# Side-chain changes at the interface between a nanobody and an EthD family reductase

The target was an EthD family reductase from Mycobacteriales, and the sequence used may represent a single domain of the protein. The site lay along a helix bearing both charged and nonpolar side chains, and extended to a neighboring hydrophobic patch and proline-containing loops.

Target sequence: MARALLLVESKPASPDLAEEYHRWHEQTHLPEMLDVEGFASARRWKAVDGDSFLTLYEIDTDVETARANLKAALASGRMSRPSAVHTEPPPAMRYFTPAS

Starting nanobody (VHH) sequence: EVQLVESGGGLVQAGGSLRLSCAASGFTFSKKDMDWYRQAPGKQRVVVASIDTDGIPSYSNSVKGRFTISRDNAKNTVYLQMNSLKPEDTAVYYCAASTMYGMILNIDYWGQGTQVTVSS

Predicted structure:
């Protein structure tokens, strides 16, 4: 049972780069994220309206631990840099815990 | 000129406590995530605590429950309260200012570090 969620909303840098955007997510980014302790599963969702995509990560630690583990992974240089991702605005990251 | 100046380090017996401070100047403090890193002899520098611009803290597993990070935006200062210290906590502790932008972490500024030594 997930103890928290991380939602990351982003979109391809352009329509021409959509294939690379999806390939990077599926083949590089999601595996790297799931190697971060606390990130237990990932699923990608497409916006019904508009051109954005949502990656939903289930977290099996408390949110404070997951945040720290992700920051450590990013600081260590283990995470690949985003490819073909729109940067203005940047991907939106939001953490959630159970409301009840 | 950007400065991050750590203080509060020293020698303490195992089980003891220390409070580190990091005074910041030369940038908009409230717009940066603030972090504490440490580097033990022969090891890589690793993050142990962070506090974001909204005041939400995060901790590594090795310090969770023992260390508390806090920030005072009026004083441009970040703190690390270190309780139940262990010899394994012996390291140089560095203050850092960082920005997370679309899953890219930038360490914008580093302090010079303060030594913490925990004797058994």
């Amino acid at each position: 049972m997930a103890r928290a969620l991380l939602l990351v909303e982003s979109k391809p840098a352009s329509p021409d780069l959509a294939e690379e955007y999806h390939r990077w997510h599926e083949q590089t980014h999601l595996p790297e994220m799931l190697d971060v302790e606390g990130f237990a599963s990932a699923r990608r969702w497409k916006a019904v309206d508009g051109d954005s995509f949502l990656t939903l990560y289930e977290i099996d630690t408390d949110v404070e631990t997951a945040r720290a583990n992700l920051k450590a992974a990013l600081a260590s240089g283990r995470m690949s840099r985003p490819s073909a991702v729109h940067t203005e605005p940047p991907p939106a990251m939001r953490y959630f815990t159970p409301a009840s | 000129e950007v400065q991050l100046v750590e203080s509060g380090g020293g020698l303490v017996q195992a089980g003891g406590s220390l409070r580190l401070s990091c005074a910041a100047s030369g940038f908009t403090f409230s717009k940066k995530d603030m972090d504490w890193y440490r580097q033990a002899p022969g090891k890589q520098r690793v993050v142990v605590a962070s506090i974001d611009t909204d005041g939400i803290p995060s901790y590594s597993n090795s310090v969770k429950g023992r260390f508390t990070i806090s920030r005072d935006n009026a004083k441009n200062t970040v703190y690390l309260q270190m309780n139940s210290l262990k010899p394994e906590d012996t390291a140089v502790y560095y203050c850092a200012a960082s920005t997370m932008y679309g899953m890219i972490l930038n360490i914008d500024y580093w302090g010079q570090g303060t030594q913490v030594t925990v004797s058994s």

All structures and changes in binding were predicted by computation, and none was measured in the laboratory. Residues are numbered sequentially along each chain, not by an antibody convention.

In the starting model, binder Asp33 and Asp35 of CDR1 formed salt bridges with target Lys71, while Asp52 of CDR2 paired with target Arg67. CDR3 supplied much of the nonpolar contact, placing Met103 against target Met33, Leu70 and Met93, and Leu105 against target Lys71, Leu74 and Ala75. Each variant was made from, and compared with, the best design so far, termed the reference.

## Y101H and I104V

The paired changes Y101H and I104V were computed to be favorable. Binder Tyr101 had hydrogen-bonded to target Glu88 and the backbone of Thr87; histidine gave up these bonds but still lay against target Pro90. Binder Val104 met target Pro82 as isoleucine had, and binder Ser50 eased away from target Lys71. Smaller side chains thus seemed sufficient at the prolines, although the contacts did not explain the gain. This variant became the reference.

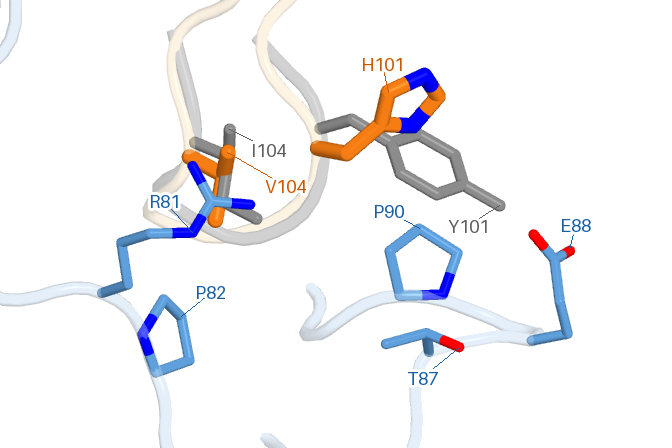
Y101H and I104V near target Pro82, Thr87, Glu88 and Pro90, with old side chains in gray, new ones in orange and target residues in blue. These views use one predicted model apiece and draw its polar contacts as dashes; the text counts only contacts that most of the models share.

## D35Q, S50D, S98E and H101L

Predicted affinity fell sharply with D35Q, S50D, S98E and H101L. Binder Gln35 lost the salt bridge to target Lys71, but binder Asp50 and Glu98 both paired with that lysine, and Asp50 also reached target Arg67. Binder Leu101 stayed on target Pro90. The placement of acidic groups around the lysine may therefore matter more than their abundance.

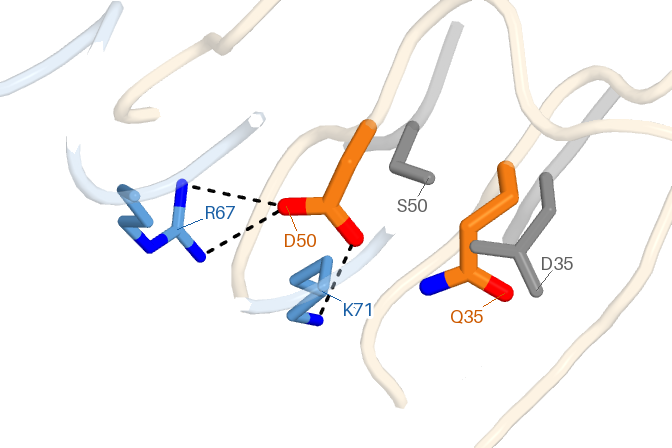
S50D and D35Q beside target Arg67 and Lys71.

## D33Q, S58N, S98Q and M103S

The variant carrying D33Q, S58N, S98Q and M103S was predicted to bind far more weakly, and could not be placed reliably on the target. In the reference, binder Asp33 and Ser98 engaged target Lys71, Ser58 lay on target Glu64 and Ala68, and Met103 sat among target His29, Met33, Leu70 and Met93. A small, polar serine would cover that patch poorly, though its effect was not isolated.

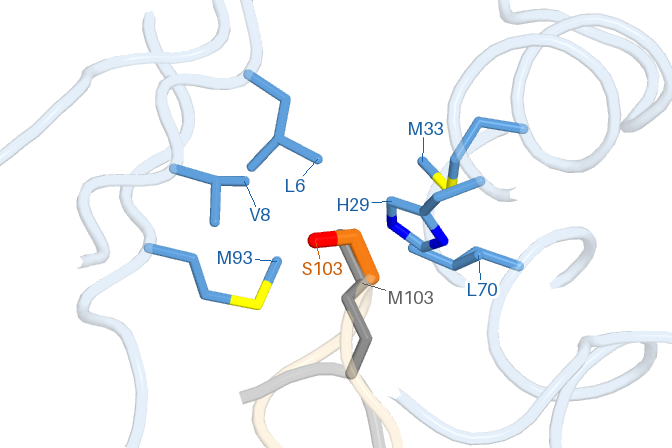
M103S among target His29, Met33, Leu70 and Met93.

## D33Y, S50T, G102N and L105P

Together, D33Y, S50T, G102N and L105P were computed to be strongly unfavorable. No dependable binding geometry emerged, so only the former contacts could be interpreted. The changes removed the carboxylate that binder Asp33 offered target Lys71 and the leucine that covered target Lys71, Leu74 and Ala75. Introducing a proline while losing a glycine may also have distorted CDR3.

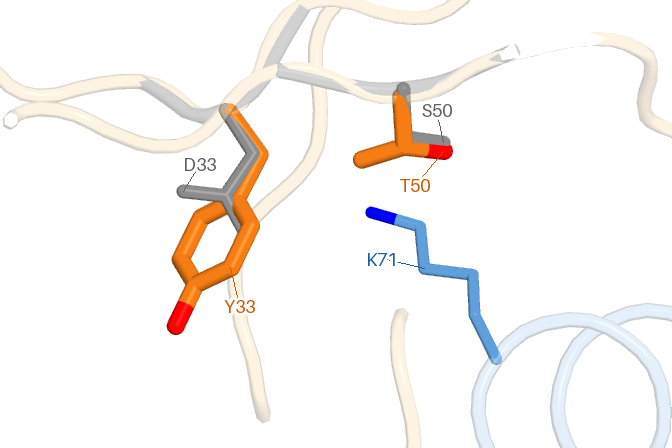
D33Y and S50T near target Lys71, with the variant superimposed on the reference pose.

## S58T, M100D, G102S and L105V

A large fall in predicted affinity followed S58T, M100D, G102S and L105V, and the position of the nanobody became uncertain. Binder Met100 and Leu105 had both rested on target Leu74. Aspartate would bring a charge to this nonpolar surface and valine would have less reach, but the changes at binder Ser58 and Gly102 could equally have contributed.

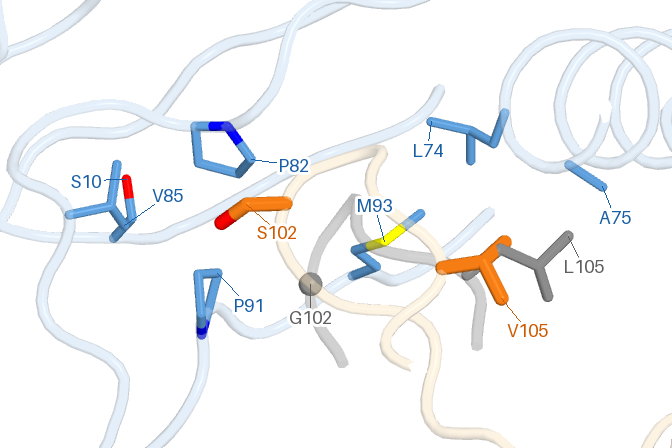
L105V and G102S with target Leu74, Ala75, Pro91 and Met93.

## D35S, S50D, S58M and L105R

With D35S, S50D, S58M and L105R, the nanobody was predicted to bind much more weakly. The modelled complex was too uncertain to assign new contacts. Binder Asp35 had paired with target Lys71, and binder Leu105 had lain alongside the same lysine. Removing the acid while placing a positive arginine nearby plausibly made this region less complementary.

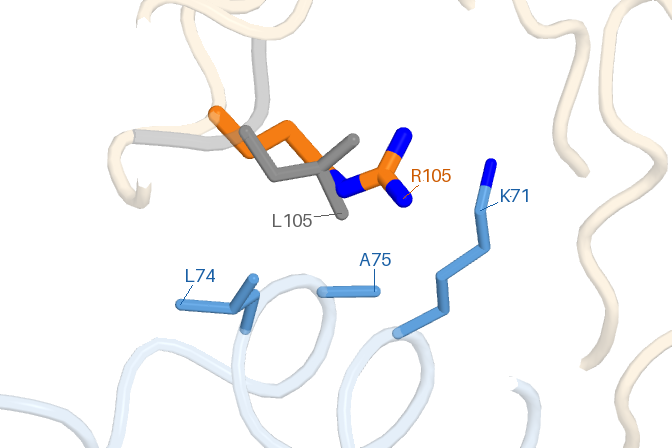
L105R beside target Lys71, Leu74 and Ala75.

## G102A

The single change G102A was computed to be highly unfavorable. Binder Gly102 had only grazed target Pro90, Pro91 and Met93, whereas alanine pressed against Pro91. The salt bridge from binder Lys64 to target Asp62 also disappeared. So large a penalty for a methyl group suggested that CDR3 needed either the close approach or the backbone angles that glycine allows. This may also have affected the earlier variants carrying G102N or G102S.

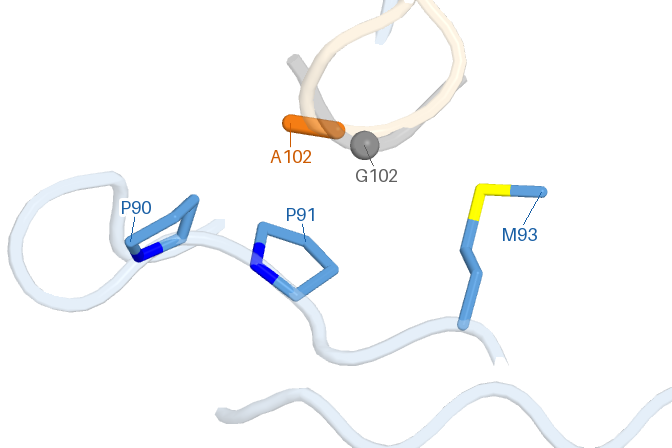
G102A next to target Pro90, Pro91 and Met93.

## D52R and S58Y

Predicted affinity fell when D52R was combined with S58Y. The salt bridge from binder Asp52 to target Arg67 gave way to a close approach of positive charges. Binder Tyr58 lay against that target arginine and hydrogen-bonded to it, in place of the serine's contacts with target Glu64 and Ala68, and binder Ser50 gained a hydrogen bond to target Lys71. Charge repulsion may have outweighed these additions.

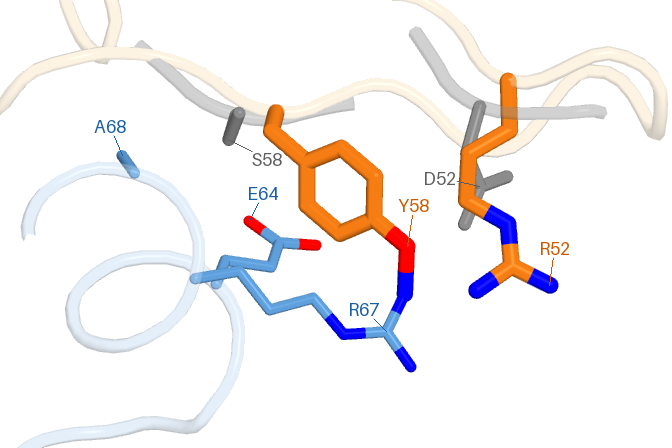
S58Y and D52R near target Glu64, Arg67 and Ala68.

## S58R and G102S

The S58R and G102S variant was predicted to bind far more weakly, and yielded no trustworthy complex. Binder Ser58 had fitted against target Glu64 and Ala68, where an arginine might be crowded or repelled by target Arg67. Given the result for G102A, however, losing the glycine could have been enough.

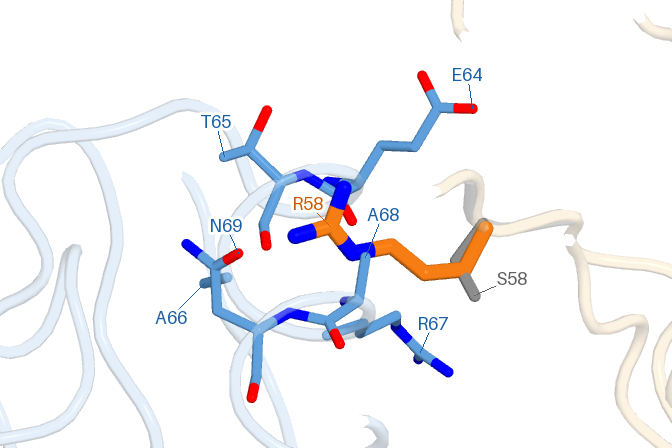
S58R near target Glu64, Arg67 and Ala68, with the variant overlaid on the reference pose.

## D52Y

Predicted affinity rose with D52Y alone. Binder Tyr52 lay against target Arg67, replacing the aspartate's salt bridge. An aromatic ring offers arginine a broad surface and costs less to desolvate than a carboxylate, which may explain the gain. The bridge between binder Lys64 and target Asp62 was lost here too, so its loss was unlikely to account for the G102A result. D52Y was carried forward into the reference.

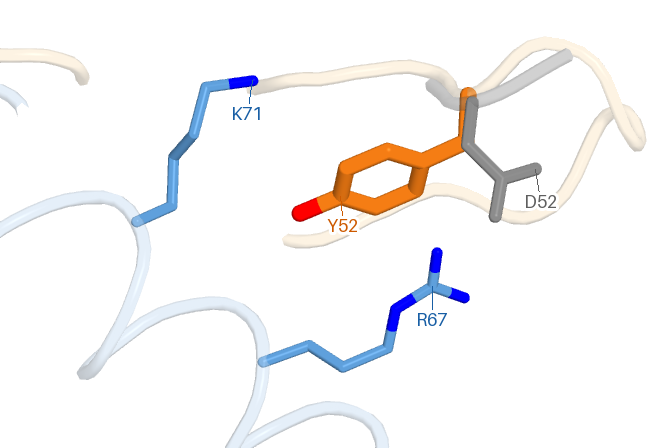
D52Y beside target Arg67 and Lys71.

## S98D, M100L, H101V and M103L

The variant combining S98D, M100L, H101V and M103L was predicted to bind more tightly. Binder Asp98 formed a salt bridge with target Lys71 where serine had made a hydrogen bond, and binder Ser50 settled against the lysine. Binder Leu100 kept target Leu74 and added Met93, while binder Val101 remained on target Pro90. Binder Leu103 retained target Met33, Leu70 and Met93, and touched Val8 instead of His29.

Better charge pairing and the fit of leucine, which is less flexible than methionine, were both plausible contributors, but no change could be credited individually. All four entered the reference.

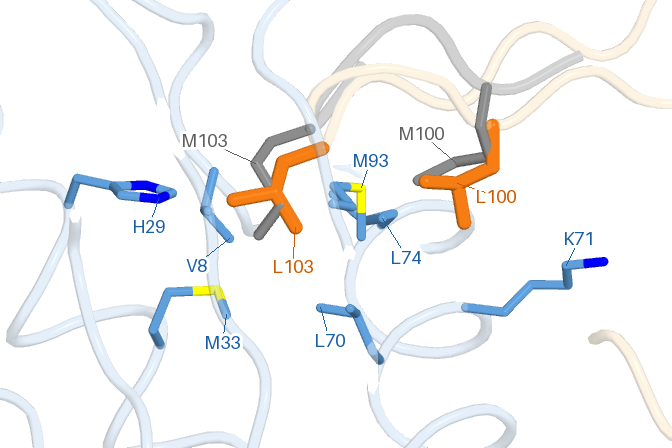
M103L and M100L among target Val8, Met33, Leu70, Leu74 and Met93.

## Y52D, I56F, L103M and V104I

The set Y52D, I56F, L103M and V104I was computed to be unfavorable. Binder Asp52 regained its bridge to target Arg67, but binder Asp54 lost the one it made in the reference. Binder Phe56 extended the isoleucine's contact with target Glu64 to Val63 and Arg67. In CDR3, Met103 exchanged target Val8 for His29, Leu100 lost target Met93, and Ile104 stayed on target Pro82. Salt bridges from binder Asp33 and Lys64 reappeared, yet the added contacts apparently did not offset the return to earlier residues.

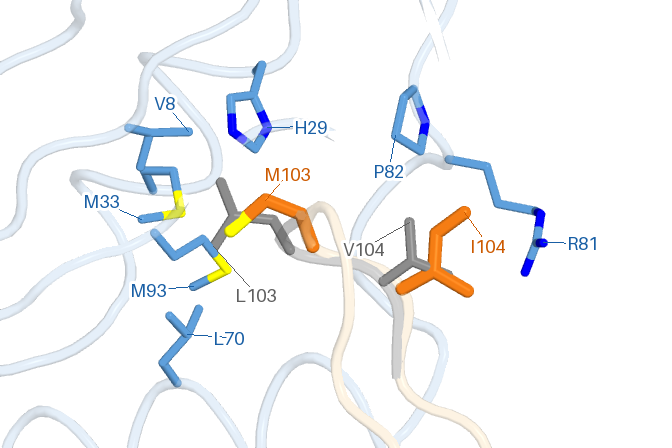
L103M and V104I with target Val8, His29, Pro82 and Met93.

## Y52D, D98T, V101S and L103M

Predicted affinity fell steeply with Y52D, D98T, V101S and L103M. Binder Asp52 again took over from Asp54 at target Arg67, while binder Met103 kept the same partners as leucine. Binder Thr98 offered target Lys71 a hydrogen bond in place of a salt bridge, and binder Ser101 scarcely reached target Pro90. Because the preceding variant shared Y52D and L103M, the larger loss hinted at a role for charge at binder position 98 or nonpolar contact at 101.

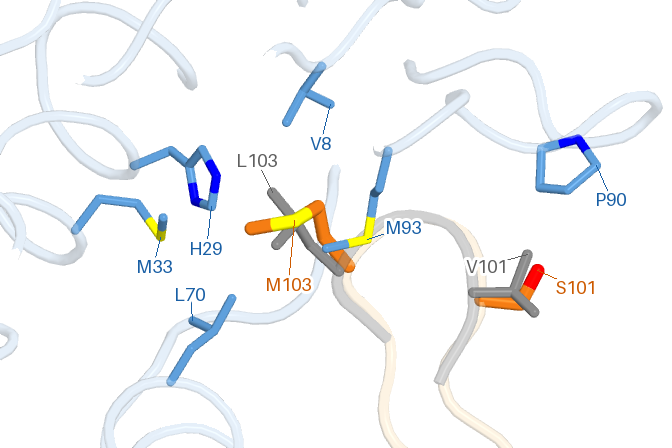
L103M and V101S with target Met33, Leu70, Pro90 and Met93.

## V104F

On its own, V104F was computed to be strongly unfavorable. Binder Phe104 kept the valine's contact with target Pro82 and added Arg81, but binder Leu100 left target Leu74 and binder Ser50 no longer lay against target Lys71. The bulky ring may have shifted the nanobody, gaining contact with the target loop at the expense of the helix.

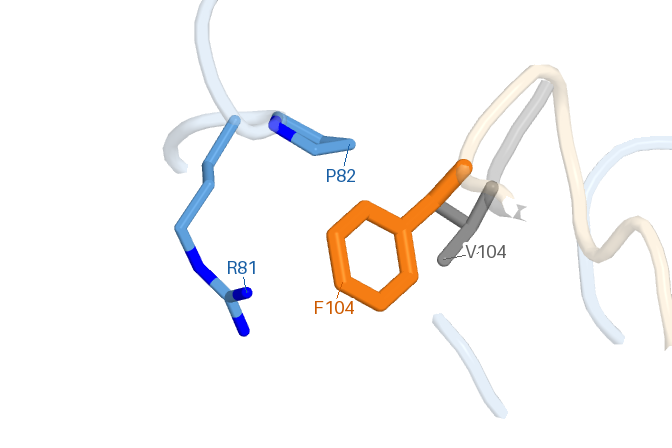
V104F beside target Arg81 and Pro82.

## S50G and L103V

With S50G and L103V, the nanobody was predicted to bind more weakly. Binder Gly50 lost the serine's hydrogen bond and close contact with target Lys71. Binder Val103 touched target His29 and Met93 but no longer Val8, Met33 or Leu70, suggesting that it was too short for the patch. Target Lys71 also switched from binder Asp35 to Asp33, and the contacts of binder Tyr37 and Val47 with the helix were rearranged.

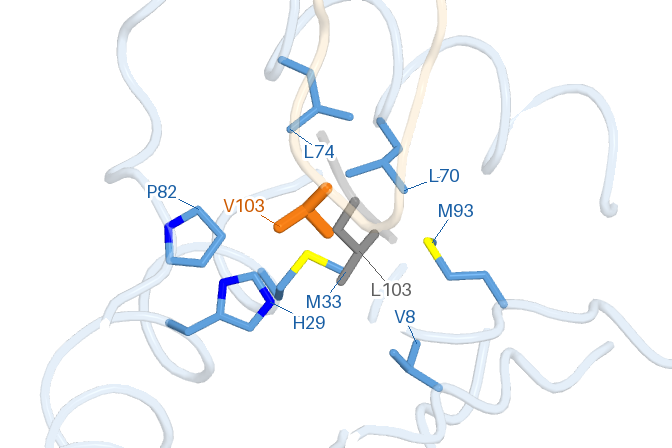
L103V among target Val8, His29, Met33, Leu70 and Met93.

## D35Q

D35Q alone produced a large fall in predicted affinity. Binder Gln35 still touched target Lys71 but could not form a salt bridge, and a renewed bridge from binder Asp33 did not compensate. Binder Ser50, Asp54 and Leu100 also lost contacts with target Lys71, Arg67 and Met93, respectively. Binder Asp35 therefore appeared to anchor the wider interface, consistent with the earlier variants that replaced it.

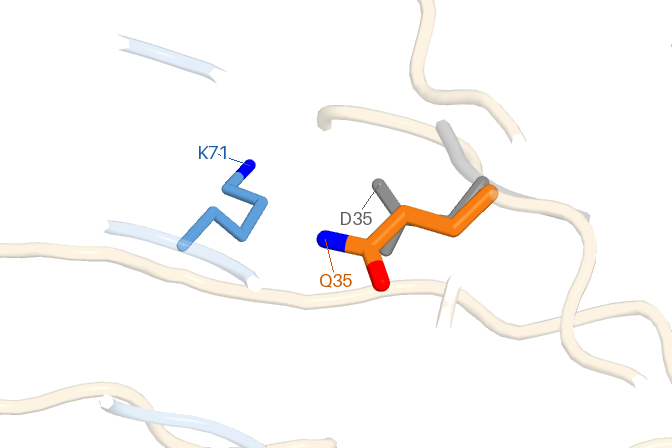
D35Q next to target Lys71.

## L103N

The L103N variant was predicted to bind much more weakly. Binder Asn103 hydrogen-bonded to target His29 and remained against Met93, but gave up target Val8, Met33 and Leu70. Binder Ser50 and Leu100 also drew away from target Lys71 and Met93, respectively. Since asparagine is close to leucine in shape, the loss probably reflected the cost of placing a polar amide in a hydrophobic patch.

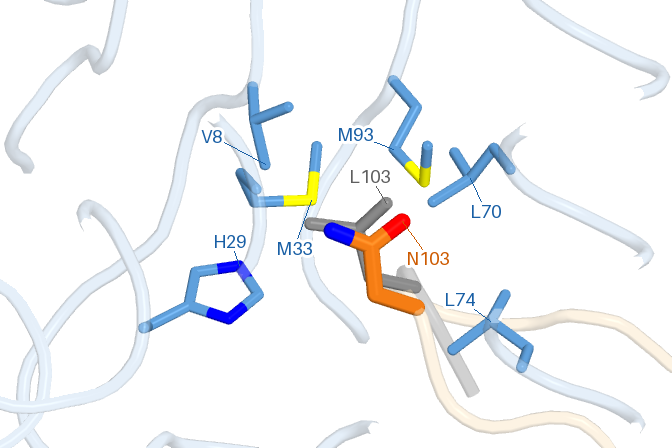
L103N among target Val8, His29, Met33, Leu70 and Met93.

## The design with D52Y, S98D, M100L, Y101V, M103L and I104V

The best design was the reference established by S98D, M100L, H101V and M103L, which also retained D52Y and I104V. It was predicted to bind far more tightly than the starting nanobody, and its interface was modelled with confidence.

Final nanobody sequence: EVQLVESGGGLVQAGGSLRLSCAASGFTFSKKDMDWYRQAPGKQRVVVASIYTDGIPSYSNSVKGRFTISRDNAKNTVYLQMNSLKPEDTAVYYCAADTLVGLVLNIDYWGQGTQVTVSS

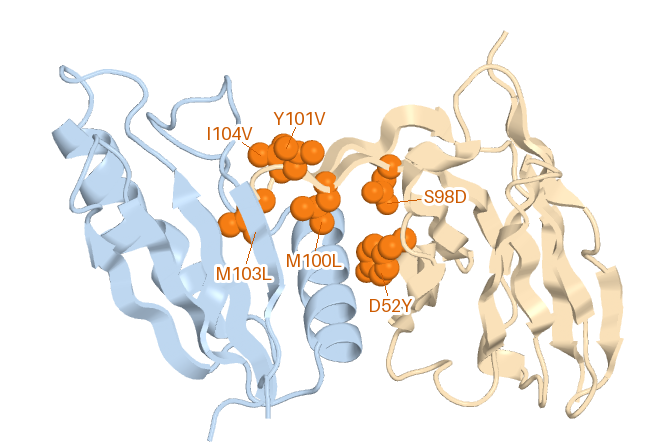
The whole final complex, with the target in pale blue, the binder in pale orange and the side chains that differ from the start as orange spheres.

Along the target helix, the predictions favored specifically placed acids. Target Lys71 was held by binder Asp35 and Asp98, supported by Ser50, with the most direct evidence for Asp35. Target Arg67 was best served by an aromatic residue at binder position 52, with Asp54 supplying the opposite charge.

In CDR3, the predictions favored aliphatic side chains of moderate size: Leu103 in the patch formed by target Val8, Met33, Leu70 and Met93, Leu100 and Leu105 around target Leu74, and Val101 and Val104 on target Pro90 and Pro82. Several of these preferences rested only on combined changes. Single changes argued against neutralizing binder Asp35, enlarging Gly102, making position 103 polar or placing a bulky ring at 104, and combined changes cautioned against positive charge near target Arg67 or Lys71.